# Tuning a minibinder against a Sphingopyxis cupin protein

The starting design is a 92-residue minibinder that sits against an (S)-ureidoglycine aminohydrolase cupin domain-containing protein from Sphingopyxis. Nothing here has been assayed: the structures and all effects on binding are a model's predictions.

Target sequence: MVGKAIVAVPNAPKEGKMDTNRTTAPHKLVPLDPAVAIDGLHPLPDPEGAVVQGGARSFYRSADGQIDVGVWQGSAGRVAIAAYPSDELWHIVSGKVYFVSETGEAQSFGAGDCFVLPKGYSGTAEFSDNFRKVYAMSPALGTV

Starting design: MLTKEELRELILELIKGFMPQGISHSSAPLEDISEEELREYVREWLREEGEKFPNVEVIIFSLSFDLAEDGYYVKKELYGAFADVVMEYLEQ

Predicted structure:
């Protein structure tokens, strides 16, 4: 029934900011710098009142908006995850993370580990000092 | 088929998921956006970009990330206003 089918590059109009990490032409490989400086850490939204700060540098967002790839850095602390909205590949560059799912499953990961945080996951994540990951995330297409 | 109310609830749930994710994955210093500025931003973004994305889920994902990358912190009290503008767009 729904009549909206959209294929495009996301580019929001604002005070002249350009699409610095988007591309409409895949004619050049996009290197990532896992050690990139991330100076703009800010409090993460969290209904539990956590004090974790985070920030990221996006290196690539596809023209159709269905993948974002970058580097994320977080401060030590705990955050709540409520029905994670995307599938996300994590590759931990430094530090450790400890997850406890809403049903009590505990999982730990450290530097060099890769895993997927799947859409719909709920629980908590606790980050060590110096936590940094390379990530690739994608929203899933909704059905109507 | 979704009712109007069901569609709005879906949109609100998408915003609740993606807006915090966009904030978490921003490199910009963030400032609170007012409701009026948010409505203007979302309306303009949808006018210029909305037809370019494959579905509402990707629209809200991209909008949420762009808002944060442009330096805006969208407080959860404003998610309703965000959803309302998206509904306005989808109903035209």
């Amino acid at each position: 029934m729904v009549g909206k089918a959209i294929v495009a590059v996301p580019n929001a109009p604002k005070e002249g900011k350009m699409d610095t990490n988007r591309t409409t032409a895949p004619h050049k490989l996009v290197p990532l710098d896992p050690a990139v400086a991330i100076d703009g850490l800010h409090p993460l939204p969290d209904p539990e009142g956590a004090v974790v700060q985070g920030g990221a540098r996006s290196f690539y967002r596809s023209a159709d908006g269905q993948i974002d790839v970058g580097v994320w850095q977080g401060s030590a602390g705990r955050v709540a995850i409520a029905a994670y909205p995307s599938d996300e590949l994590w590759h931990i560059v430094s530090g450790k993370v400890y997850f406890v799912s809403e049903t009590g499953e505990a999982q730990s990961f450290g530097a060099g580990d890769c895993f997927v945080l799947p859409k719909g996951y709920s629980g908590t994540a606790e980050f060590s000092d110096n936590f940094r990951k390379v990530y690739a995330m994608s929203p899933a297409l909704g059905t109507v | 088929m979704l009712t109007k109310e069901e569609l709005r609830e879906l949109i609100l749930e998408l915003i609740k998921g993606f807006m915090p994710q966009g904030i978490s994955h921003s490199s910009a210093p963030l400032e609170d956006i007012s409701e009026e500025e948010l409505r203007e931003y979302v309306r303009e973004w949808l006018r210029e970009e909305g037809e370019k994305f494959p579905n509402v889920e990707v629209i809200i994902f991209s909008l949420s990330f762009d808002l944060a990358e442009d330096g805006y912190y969208v407080k959860k009290e404003l998610y309703g206003a965000f959803a309302d503008v998206v509904m306005e767009y989808l109903e035209q």

The end of the binder's first helix carries F18, Q21 and H25, which meet a target surface including Y84, P85, Y135 and M137. In the loop that follows, S26 and S27 form backbone hydrogen bonds with target A56, and L30 rests on target H42. The third helix lays F61 and F65 against target M137, while its E57 and D66 form salt bridges with target K119 and R61, respectively. Each mutant is built on the running best, initially this design, and compared with it.

1. What does S26N do in the loop after the first helix? It is expected to reduce affinity sharply. Serine hydrogen-bonds backbone to backbone with target A56, and the mutant has no reliable docked position. Asparagine has the same backbone groups, so its larger side chain may be what fits poorly.

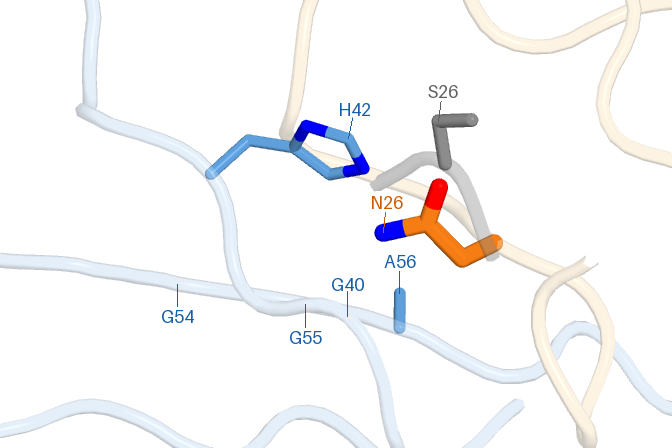
S26N near target H42, G55 and A56, with the old side chain in gray, the new one in orange and target residues in blue. Only one of the repeated predictions is pictured each time, with dashes for its possible hydrogen bonds; the text goes by what most predictions agree on, which may be fewer bonds.

2. How does H25V fare at the end of the first helix? The modelled interaction gets much weaker. Histidine lies against target A56, W72, Y135 and M137, whereas with valine the model cannot settle on a complex. A short, branched side chain probably cannot fill the ring's place.

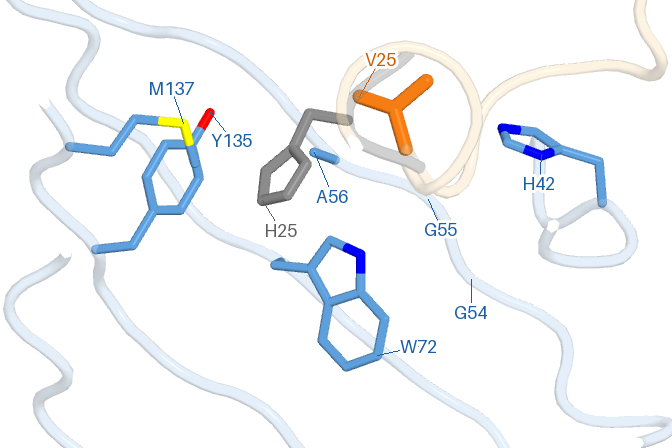
H25V overlaid on the earlier pose, with target A56, W72, Y135 and M137.

3. What happens when A28L in the loop is paired with E44D in the second helix? The pair is predicted to be very harmful. A28 only grazes target H42, E44 has no consistent partner, and the mutant lacks a convincing pose. Leucine might crowd the loop or aspartate might weaken the helix, but their effects cannot be separated.

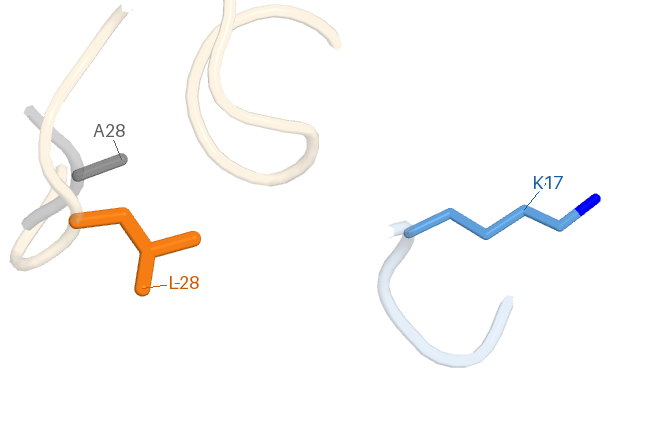
A28L shown with target K17.

4. What about K52R, which keeps a positive charge in the second helix? This mutant is expected to be a far weaker binder. The lysine makes no lasting contact with the target, yet the arginine version cannot be placed with confidence. The contacts offer no explanation.

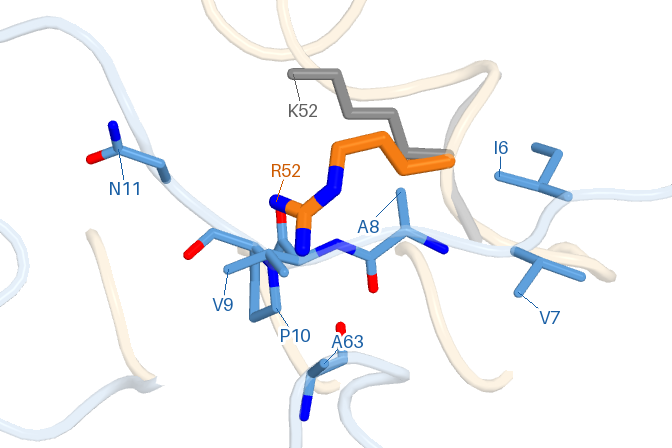
K52R overlaid on the earlier pose, near target I6, A8, P10 and A63.

5. How does the first helix respond to Q21F? Predicted affinity drops steeply. Glutamine hydrogen-bonds to target Y84 and S86, and with phenylalanine no dependable complex emerges. The ring cannot make those bonds, and it may also be too bulky or rigid for the space.

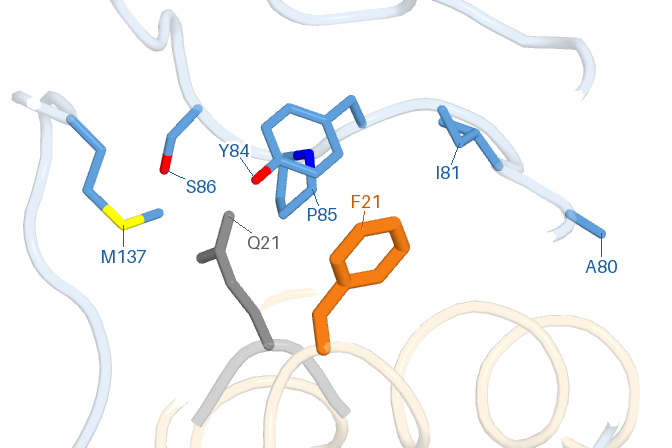
Q21F beside target Y84, P85, S86 and M137.

6. What comes of E49D in the second helix together with P54F in the next loop? The modelled interaction weakens greatly. E49 brushes target I6, A8, P10 and N11, and P54 brushes target K4, D64 and Q66. The mutant's docking is uncertain, and either substitution could be responsible.

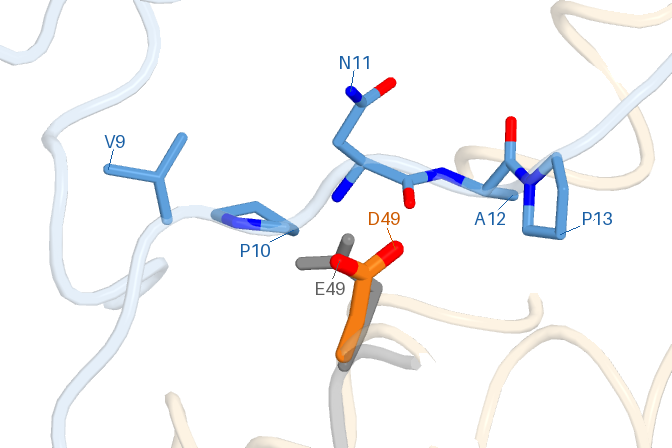
E49D overlaid on the earlier pose, near target P10, N11 and A12.

7. What if H25E is combined with K52R? This mutant is expected to be a weaker binder, though it docks in a shifted pose. E25 still touches target A56, Y135 and M137 and hydrogen-bonds to Y135, but it loses W72 and brings a negative charge near target D68 and E88. R52 bonds to the backbone of target A63 while approaching the like-charged target R22. Binder E69 gains a salt bridge to target R61, and binder F65 slips off that arginine. Repulsion could outweigh the new bonds, although this would not explain why K52R alone fares worse still.

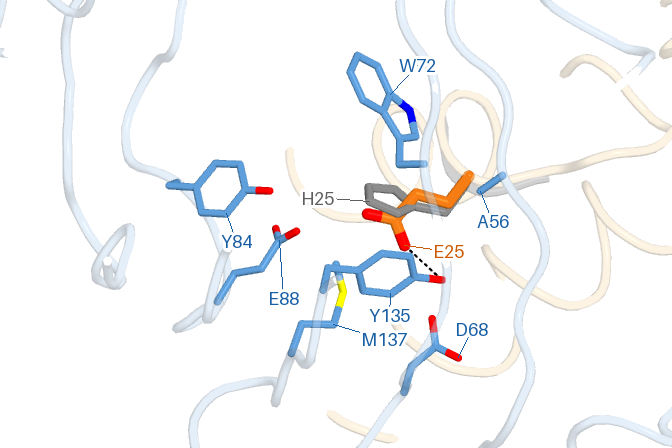
H25E among target A56, D68, W72, E88, Y135 and M137.

8. What does a neutral side chain do at that lysine, as in K52N? It is predicted to be very harmful, leaving no trustworthy pose. Both single substitutions at K52 thus go badly despite the lysine having no regular target partner. It may matter to the binder's own structure, or the starting pose may simply be fragile.

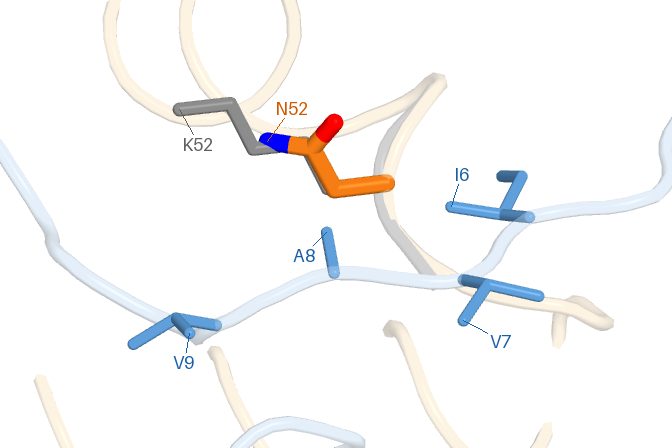
K52N overlaid on the earlier pose, near target I6, V7, A8 and V9.

9. How does the loop take S27G? The substitution is expected to reduce affinity greatly. Serine's backbone bonds to that of target A56, and the glycine mutant finds no clear placement. Glycine could make the same bond in principle, but its flexibility may leave the loop less ready to do so.

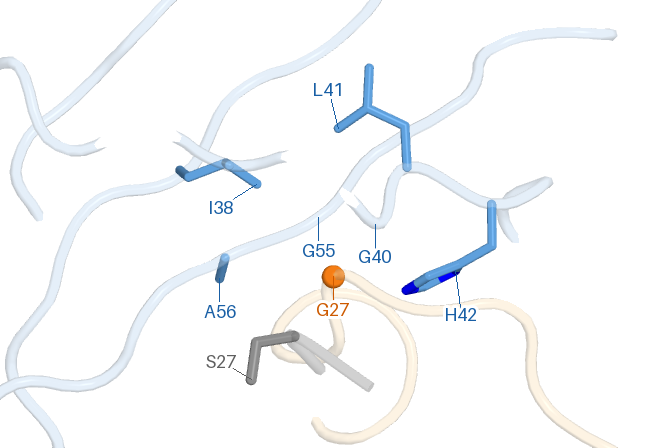
S27G overlaid on the earlier pose, near target G40, H42 and A56.

10. What is the effect of D66T in the third helix? The modelled interaction becomes far weaker. Aspartate forms a salt bridge with target R61 and a hydrogen bond to the backbone of target A12, while the threonine mutant has no well-defined pose. Removing the charge that complements the arginine is a plausible cause.

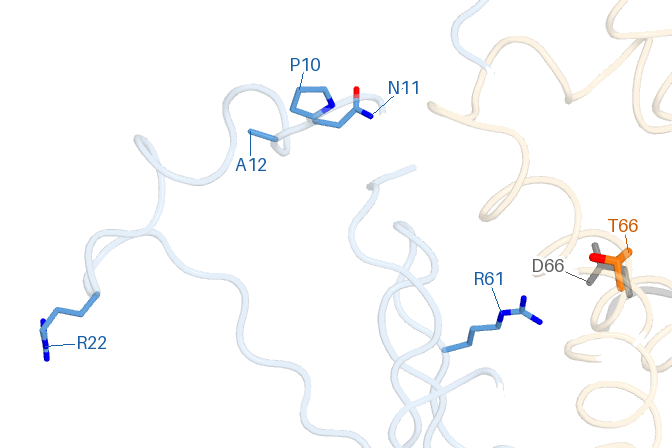
D66T with target A12, R22 and R61.

11. Does E48D, which shortens an acidic side chain in the second helix, make a difference? It is predicted to be severely harmful. E48 has no stable target contact, yet the mutant does not dock convincingly. Aspartate favors helices less than glutamate does, but the contacts themselves give no reason.

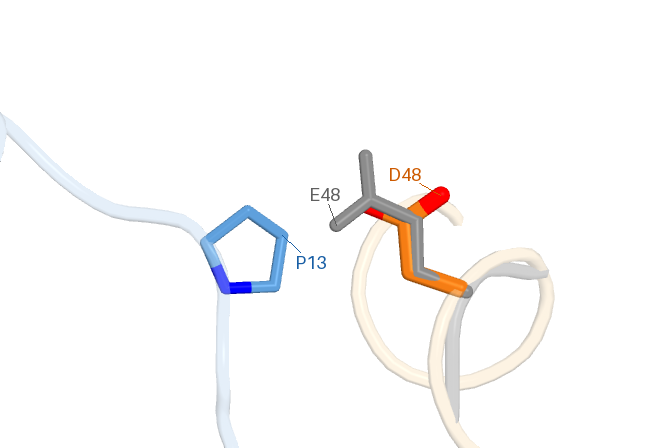
E48D overlaid on the earlier pose, with target P13.

12. What does P54K do between the second and third helices? This mutant is expected to be a much weaker binder. Proline only skims target K4, D64 and Q66, and lysine leaves the placement unresolved. Since the mutant containing P54F also fares badly, proline's rigid backbone may help shape this turn.

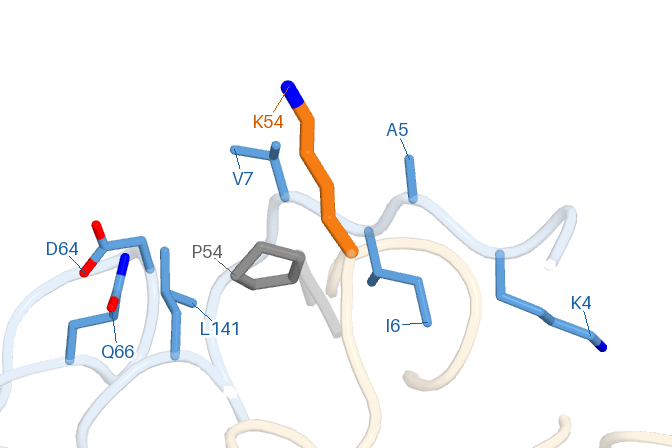
P54K overlaid on the earlier pose, near target K4, D64 and Q66.

13. What about Y72E, in the loop after the third helix? Predicted binding weakens dramatically, and no credible complex forms. The tyrosine has no persistent contact with the target, so the interface does not account for the result.

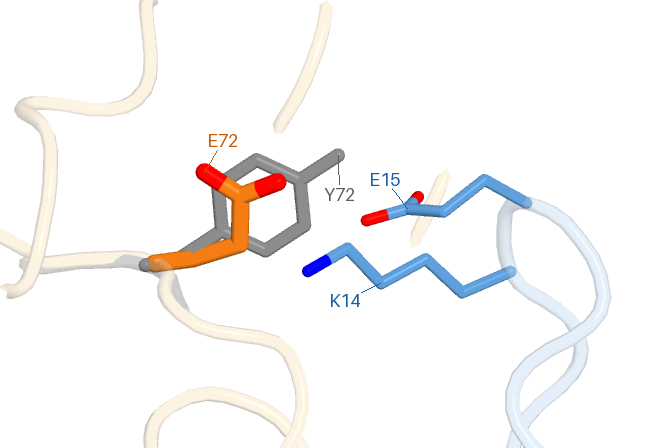
Y72E overlaid on the earlier pose, near target K14 and E15.

14. How does F65L fare in the third helix? It is expected to enhance affinity, and the mutant becomes the running best. Leucine keeps phenylalanine's contacts with target R61 and M137 and adds target D68. The pose shifts, bringing binder P54 against target Q66. A smaller, more flexible hydrophobic side chain may let the helix seat better.

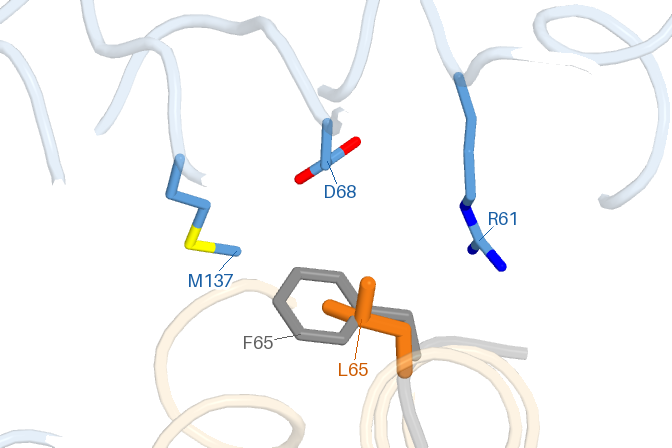
F65L against target R61, D68 and M137.

15. What happens with V58F, earlier in the same helix? The modelled interaction gets much weaker. Valine nestles against target G65 and Q66, while phenylalanine keeps Q66 but trades G65 for P139. The binder moves, and its P54 loses touch with target Q66. The ring probably takes up too much room for a close approach to this target loop.

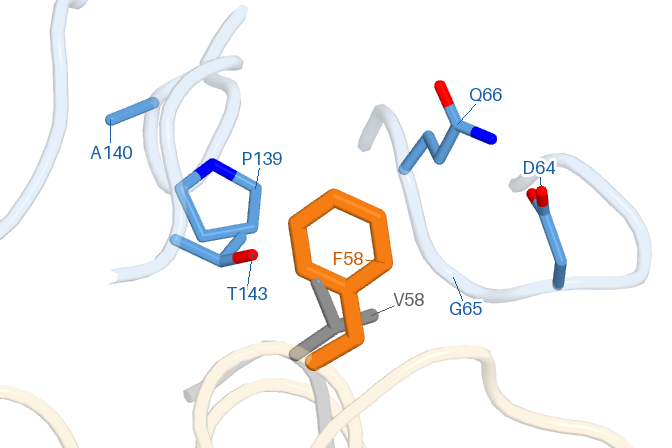
V58F near target G65, Q66 and P139.

16. What does reversing a third-helix charge with E69R do? It is predicted to be helpful, and joins F65L in the running best. Glutamate makes only glancing contact with target K17. In a shifted pose, arginine forms a salt bridge with target D68 and a hydrogen bond to target Y135. These links seem to outweigh its closeness to the positive target R61.

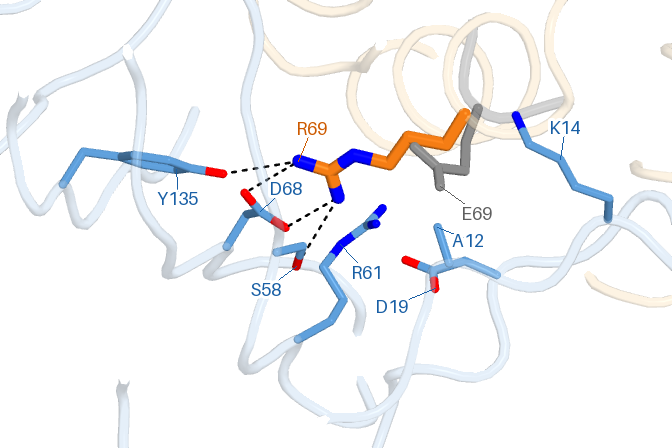
E69R with target S58, R61, D68 and Y135.

17. How does L30F affect the loop after the first helix? This mutant is expected to be a stronger binder and is carried forward. Both side chains rest on target H42, though an aromatic ring may suit the histidine better. Nearby, binder S27 gains contact with target G40 and a hydrogen bond to the backbone of target D39. Binder H25 leaves target W72 and bonds to target E88, so part of the benefit may come from the neighbors resettling.

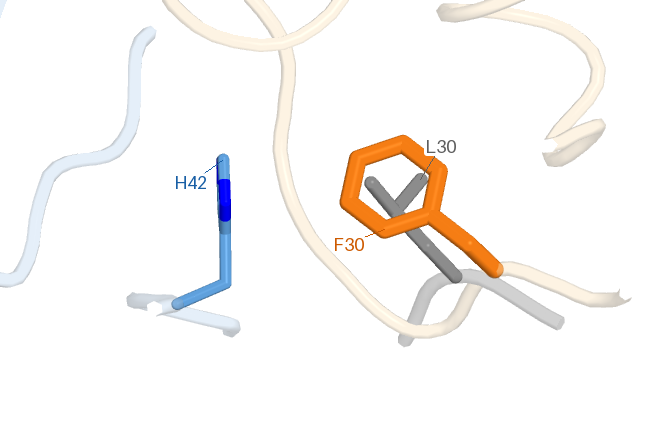
L30F beside target H42.

18. What results from Q21L in the first helix plus F53M in the loop after the second? The modelled interaction gets stronger, and both substitutions enter the running best. Leucine gives up glutamine's hydrogen bond to target S86, keeps its contacts with P85 and M137, and adds packing against Y84. Methionine touches target D64 and G65, just as phenylalanine does. Binder A28 and P54 gain contacts with target H42 and D64, respectively, while binder S62 loses a bond to the backbone of target G65. Neither substitution can be credited alone, but the contrast with Q21F suggests that size and shape matter more at position 21 than polarity.

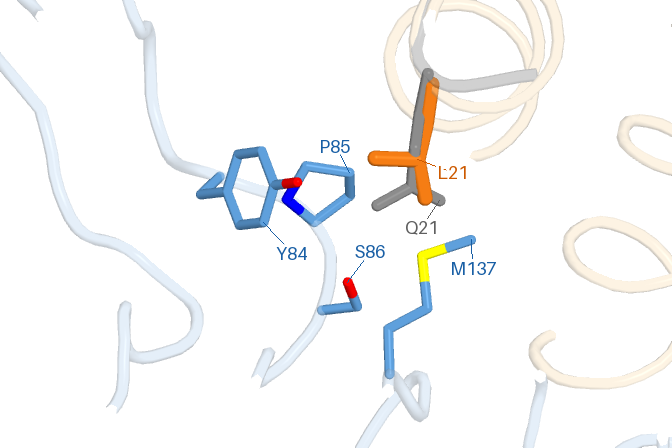
Q21L against target Y84, P85, S86 and M137.

19. What does S27N do in the loop? It is predicted to be harmless but no real gain, so the running best keeps serine. Asparagine makes the same bonds to the backbones of target D39 and A56 and still touches G40. Binder H25 exchanges target E88 for W72, binder S26 loses its bond to target A56, and binder A28 comes off target H42. Set beside S27G, which is built on the starting design, this suggests that either small polar side chain will serve.

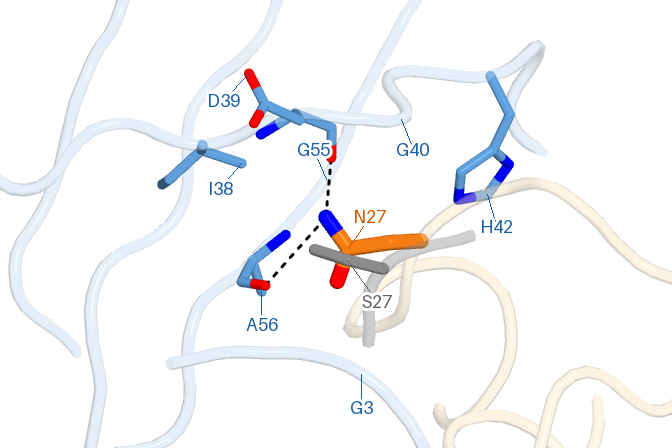
S27N near target D39, G40 and A56.

The best design overall is the one from mutant 18, carrying Q21L, L30F, F53M, F65L and E69R. It is expected to be a far stronger binder than the start, and its interface is modelled with confidence.

Final design: MLTKEELRELILELIKGFMPLGISHSSAPFEDISEEELREYVREWLREEGEKMPNVEVIIFSLSLDLARDGYYVKKELYGAFADVVMEYLEQ

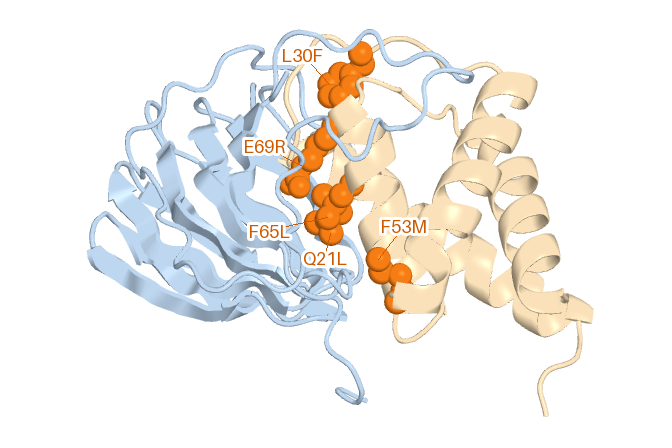
The final complex, with the target in pale blue, the binder in pale orange and side chains that differ from the start as orange spheres.

So what does this target want? The predictions favor hydrophobic cover over target Y84, P85, M137 and P139, supplied by binder F18, L21, F61 and L65, with leucine preferred to phenylalanine at 21 and 65. They favor histidine at binder position 25, where it can pack on target Y135 and M137 and bond to E88. The following loop does well with serine at 26, serine or asparagine at 27 and phenylalanine at 30, engaging target G40, H42 and A56. Along the target's D64 to Q66 loop, the favored arrangement is binder M53, P54 and a compact V58.

Charges are best matched to their neighbors: binder E57 with target K119, binder D66 with target R22 and R61, and binder R69 with target D68. The predictions argue against large rings at binder positions 21 and 58, valine or glutamate at 25, asparagine at 26, glycine at 27, and losing the proline at 54 or the acid at 66. They also advise care with binder E48, K52 and Y72, where substitutions in the starting design are predicted to be costly even without an obvious contact to lose.